Researcher: This site on the bacterial glycine cleavage system H protein mixes acidic side chains, exposed loop backbone and small hydrophobic patches. How does a minibinder satisfy all that at once?

The target is: MKKSKKIFYSEDHLWVMPKGKNTVLVGITEYLISDKDIEKITIDGDENSILYVGDVVGEIITKDDDSIEIILPVSGKLKKINKEVIENPEIILDDPYDQGWLMEIELDQDLSSFSLLTPEEYKQLIEET

The starting binder is: QSEEQLQHRIGYLILIFLKRKKRKGELTEEDEERMRIVNAFLAGSITFTEEEFEAFIEYFGGEKHLMILIRRIRQ

Modeller: It approaches with helices 1 and 4. Binder Y12 anchors against target V53, Q109, S113 and F114, while basic side chains reach for nearby carboxylates. Every structure and binding change here is computed, not measured. Each variant is compared with the incumbent, the leading design at that point.

Researcher: What does K19D + R20K do to the binder?

Modeller: It is predicted to diminish binding sharply, and no reliable pose emerges. Binder K19 pairs with target D55 and hydrogen-bonds to the V53 backbone, while R20 pairs with target E11 and D12. Aspartate plausibly repels D55, though the mutations aren't separated.

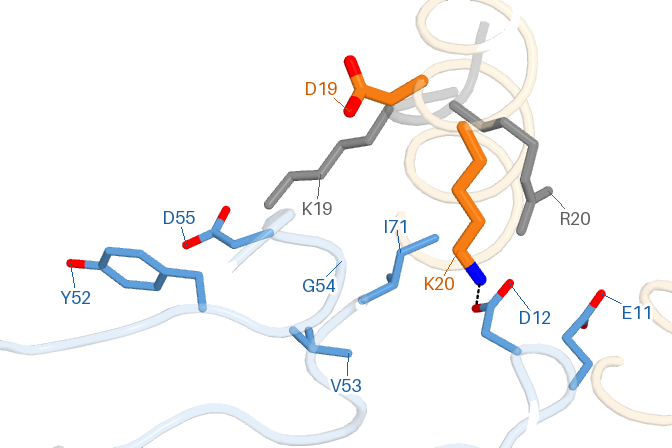
K19D + R20K near target E11, D12 and D55, with old side chains gray, new ones orange and target residues blue. Only one of the repeated predictions is pictured each time, with dashes for its possible hydrogen bonds; only those that persist from model to model count as bonds in the text.

Researcher: And R72N?

Modeller: It outperforms in silico and becomes the incumbent. On helix 4, arginine's salt bridge to target E128 gives way to a hydrogen bond, and asparagine also rests against target Q124. A compact amide seems to suit this helical surface.

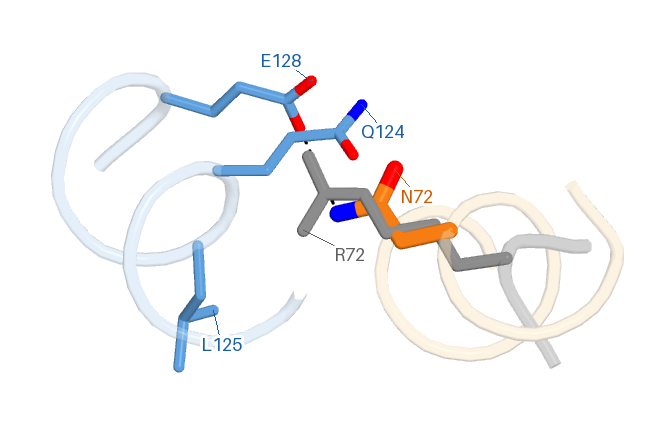
R72N beside target Q124, L125 and E128.

Researcher: What about R9L + R71H?

Modeller: That comes out far behind in the prediction, with no dependable placement. In the incumbent, R9 bonds to the target's L116 backbone and pairs with its E121, and leucine can do neither. Binder R71 has no stable contact, so suspicion falls on position 9.

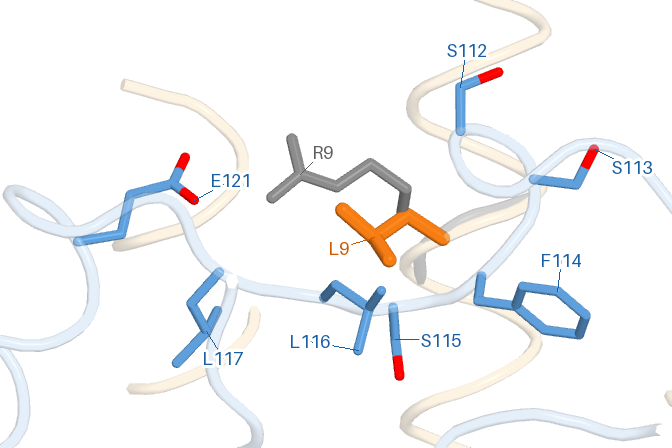
R9L near target L116 and E121, with the variant overlaid on the earlier pose.

Researcher: Suppose R9L comes with K19R instead?

Modeller: It underperforms heavily in silico, and the binding mode is uncertain. R9's polar contacts are again impossible. Arginine keeps the charge at 19, but its broader tip may fit differently beside target D55.

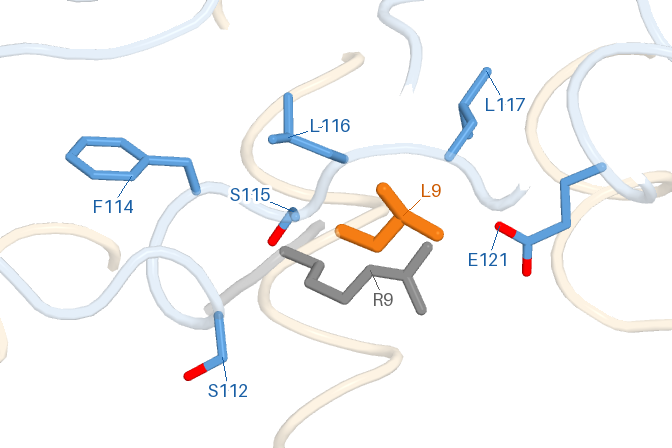
R9L near target S115, L116 and E121.

Researcher: How does R23Y + I73R fare?

Modeller: It is predicted to diminish binding greatly, leaving no trustworthy pose. Binder R23 hydrogen-bonds to the target's G54 backbone and lies against V56, a reach that a rigid ring may not reproduce. I73 only grazes the target, but its replacement could contribute too.

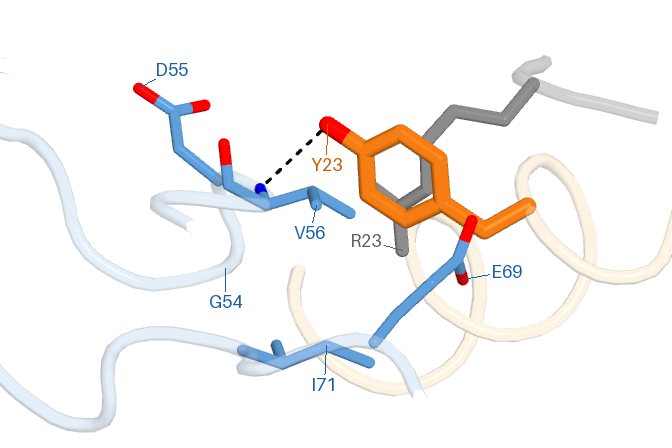
R23Y near target G54, D55 and V56.

Researcher: And I16R by itself?

Modeller: It comes out behind in the prediction. Like isoleucine, arginine touches target V53, and it adds a salt bridge to E11 and bonds to the F114 and S115 backbone. But amid other shifts, binder R9 loses its bond to target L116, and R23 leaves target V56. The new contacts apparently don't repay that rearrangement.

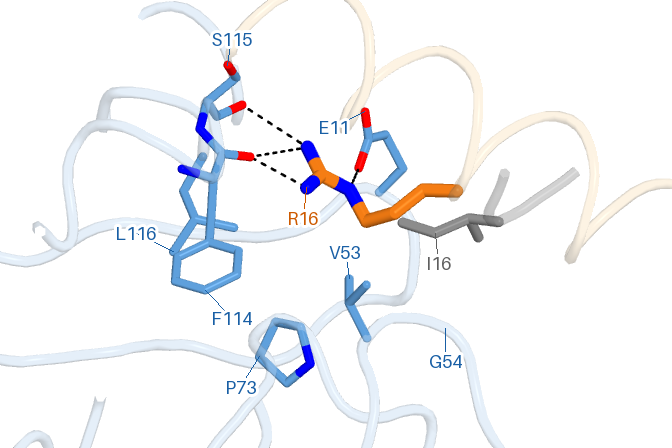
I16R among target E11, V53, F114 and S115.

Researcher: What happens with F17H + L69V?

Modeller: The pair is predicted to boost binding and is carried forward. Neither residue at 17 holds a lasting target contact, and valine only brushes target E11, where leucine sat firmly. Binder H65 gains a hydrogen bond to E11 and I73 meets target E121, while R20 loses E11. Helix 4 may settle differently, but neither mutation can claim the credit.

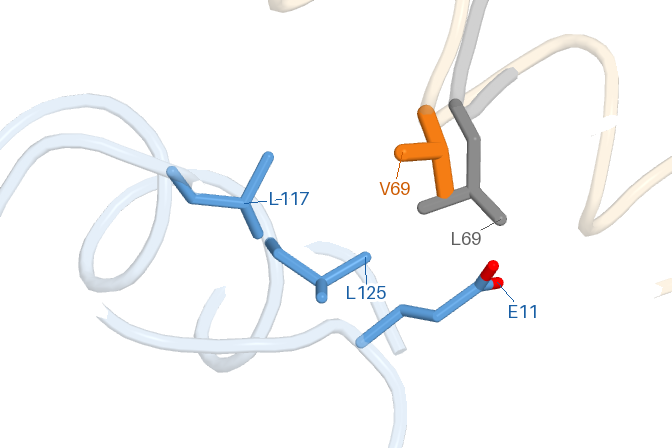
L69V near target E11, L117 and L125.

Researcher: What about I16T + H65M?

Modeller: It underperforms badly in silico, without a credible pose. Threonine offers target V53 less hydrophobic surface, and methionine cannot replace histidine's hydrogen bond to target E11. Either could matter.

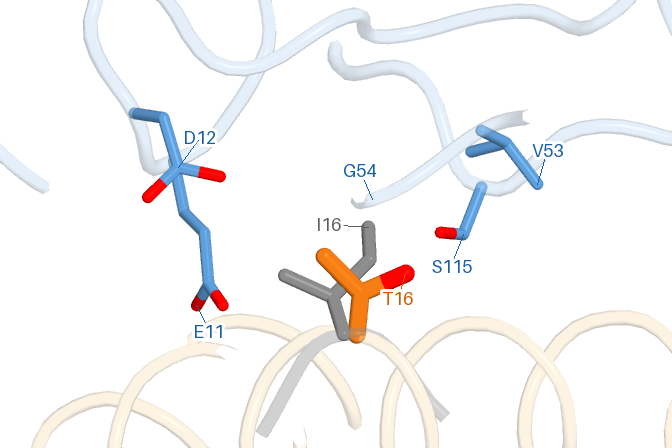
I16T near target V53, G54 and S115.

Researcher: And Q5L?

Modeller: It comes out about level in the prediction, so the incumbent stays. Glutamine skims target S112, whereas leucine nestles against S112 and S113. Binder R9 and Y12 lose touch with target S115, and I73 with E121, perhaps cancelling the gain.

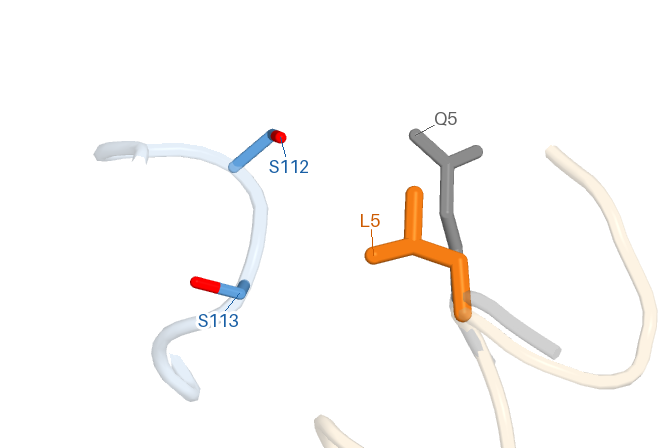
Q5L beside target S112 and S113.

Researcher: How about R9Y + I68M?

Modeller: It falls far behind in the prediction, and its placement is unreliable. Tyrosine can donate a hydrogen bond but lacks R9's charge for target E121. Methionine also replaces the branched side chain lying against target E128, so the cause is unresolved.

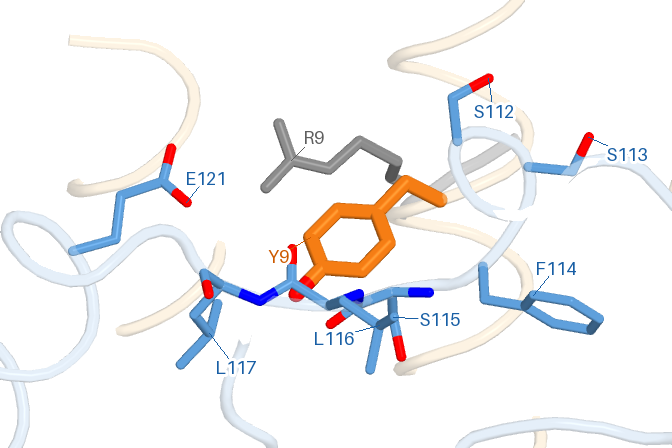
R9Y near target L116 and E121, with the variant overlaid on the earlier pose.

Researcher: What does I16H + V69Y give?

Modeller: It is predicted to diminish binding steeply, with no settled pose. Histidine puts a polar ring where isoleucine meets target V53. Tyrosine may crowd the space near target E11, L117 and L125, which valine touches only lightly.

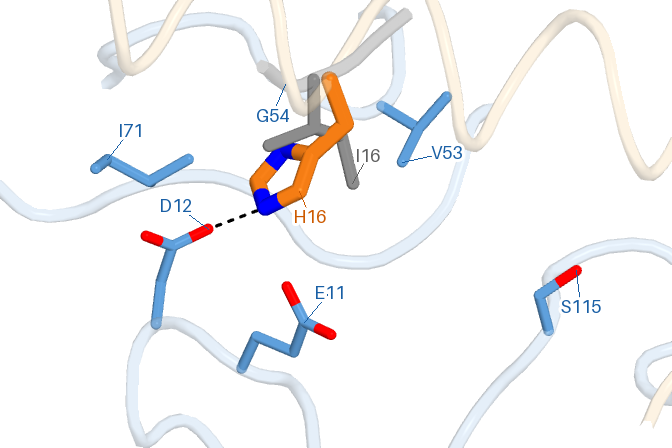
I16H near target E11, V53 and S115.

Researcher: And I68T + N72R?

Modeller: It underperforms by a wide margin in silico. Threonine hardly reaches target E128, which isoleucine leans against. R72 regains its salt bridge to E128 but lacks the hydrogen bond that N72 now makes to Q124. Binder R71 loses its own pairing with E128, and H8 its bond to target S113. The arginines may compete, though the smaller residue at 68 could matter as much.

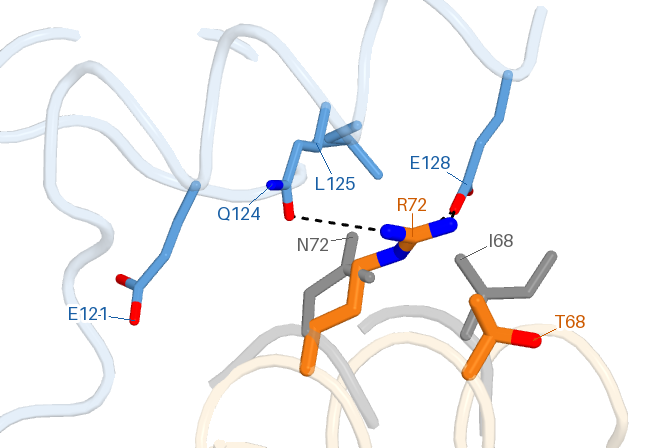
I68T + N72R beside target Q124, L125 and E128.

Researcher: What about L13A + R20K?

Modeller: It comes out ahead in the prediction and takes over as incumbent. Alanine gives up most of leucine's contact with target S115. Where R20 pairs only with target D12, lysine bridges E11 and D12 and touches target I71. Binder I68 and V69 gain contacts, while H8, R9 and I73 shed some. The credit can't be divided, but lysine is evidently tolerated at 20, which points toward K19D in the earlier pairing.

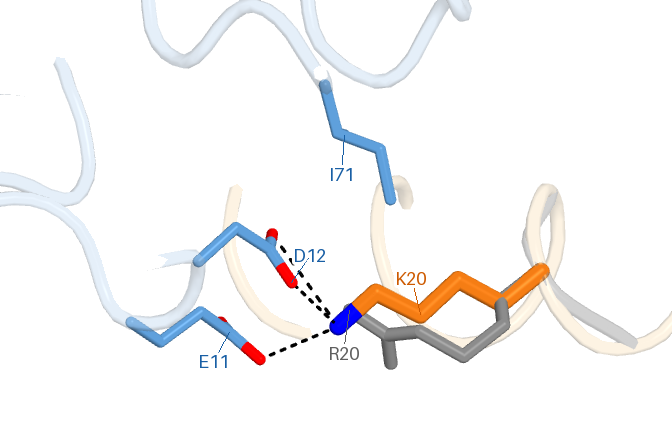
R20K beside target E11, D12 and I71.

Researcher: How does R71L + I73R do?

Modeller: It is predicted to diminish binding. Leucine forfeits binder R71's salt bridge with target E128. R73 adds a hydrogen bond to target S115, but Y12 loses that serine, and both K20 and H65 let go of target E11. The losses seem to outweigh the gain.

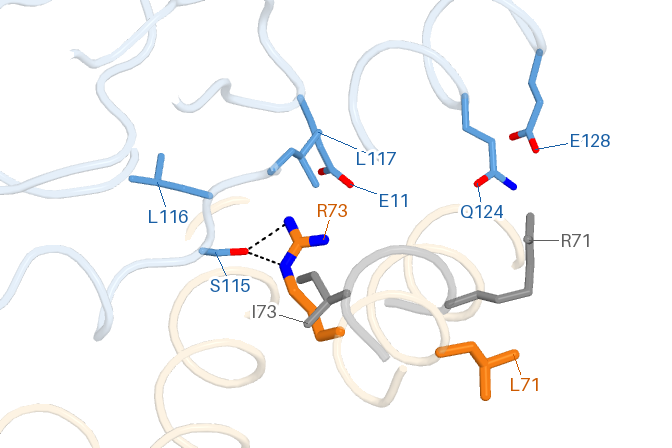
R71L + I73R near target S115, L117 and E128.

Researcher: And Y12F + K19H?

Modeller: It lands far behind in the prediction, with no convincing pose. Phenylalanine keeps the ring but lacks the hydroxyl for bonding to target Q109. Histidine, shorter than lysine and mostly neutral, is probably a poor partner for target D55.

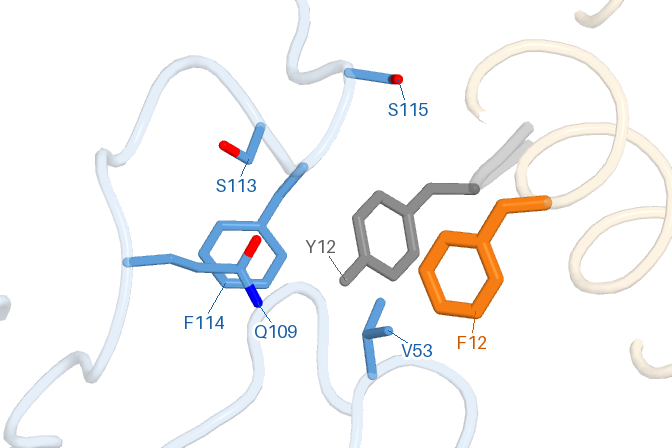
Y12F among target V53, Q109, S113 and F114.

Researcher: What about R9H + K19E?

Modeller: It underperforms severely in silico, and the pose is undetermined. Histidine is unlikely to span target L116 and E121 as arginine does, and glutamate brings negative charge toward target D55. Both salt bridges are probably lost.

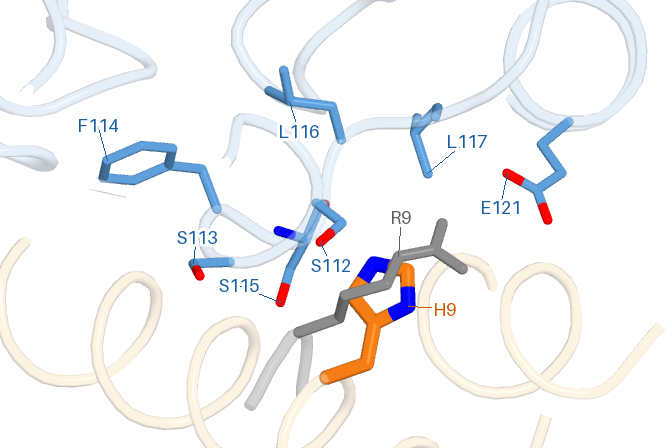
R9H near target S115, L116 and E121.

Researcher: And K20Q + I73M?

Modeller: It is predicted to diminish binding strongly, with no secure placement. Glutamine lacks lysine's charge for target E11 and D12. That seems the likelier cause, since I73 is only lightly engaged, but methionine isn't tested alone.

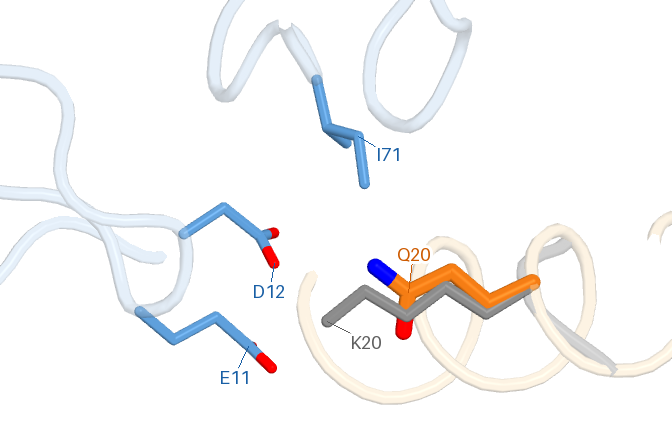
K20Q near target E11, D12 and I71, with the variant overlaid on the earlier pose.

Researcher: Which design leads overall?

Modeller: The one carrying L13A + F17H + R20K + L69V + R72N. It far outperforms the start in silico, with a confidently predicted interface.

Its sequence is: QSEEQLQHRIGYAILIHLKKKKRKGELTEEDEERMRIVNAFLAGSITFTEEEFEAFIEYFGGEKHLMIVIRNIRQ

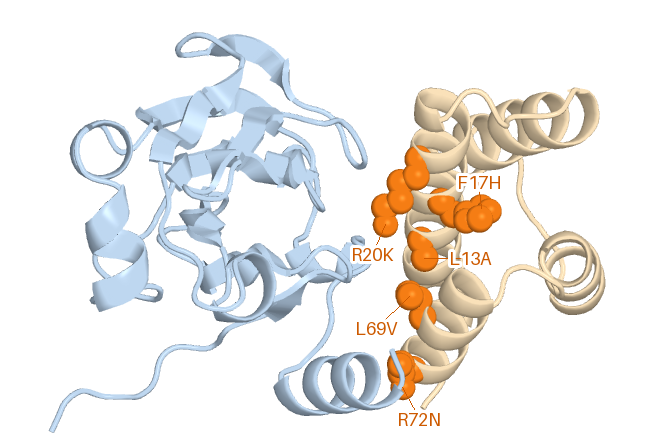
The final complex, with the target pale blue, the binder pale orange and side chains that differ from the start as orange spheres.

Researcher: So what does this target want from a binder?

Modeller: On helix 1, the predictions favor long basic side chains around a hydrophobic center. Binder R9 serves target E121 and the L116 backbone, K19 serves D55 and the V53 backbone, K20 serves E11 and D12, and R23 serves the G54 backbone. Tyrosine at 12 and isoleucine at 16 cover target V53, with the tyrosine also bonding to Q109.

On helix 4, they favor binder H65 and a small V69 beside target E11, I68 and R71 against E128, and a compact amide at 72 by Q124 and E128.

They disfavor removing or reversing helix 1's interface charges, putting polar residues at 16, and adding arginines that gain contacts while displacing others. Most of that evidence comes from paired mutations, so the overall pattern is firmer than the case for any one position.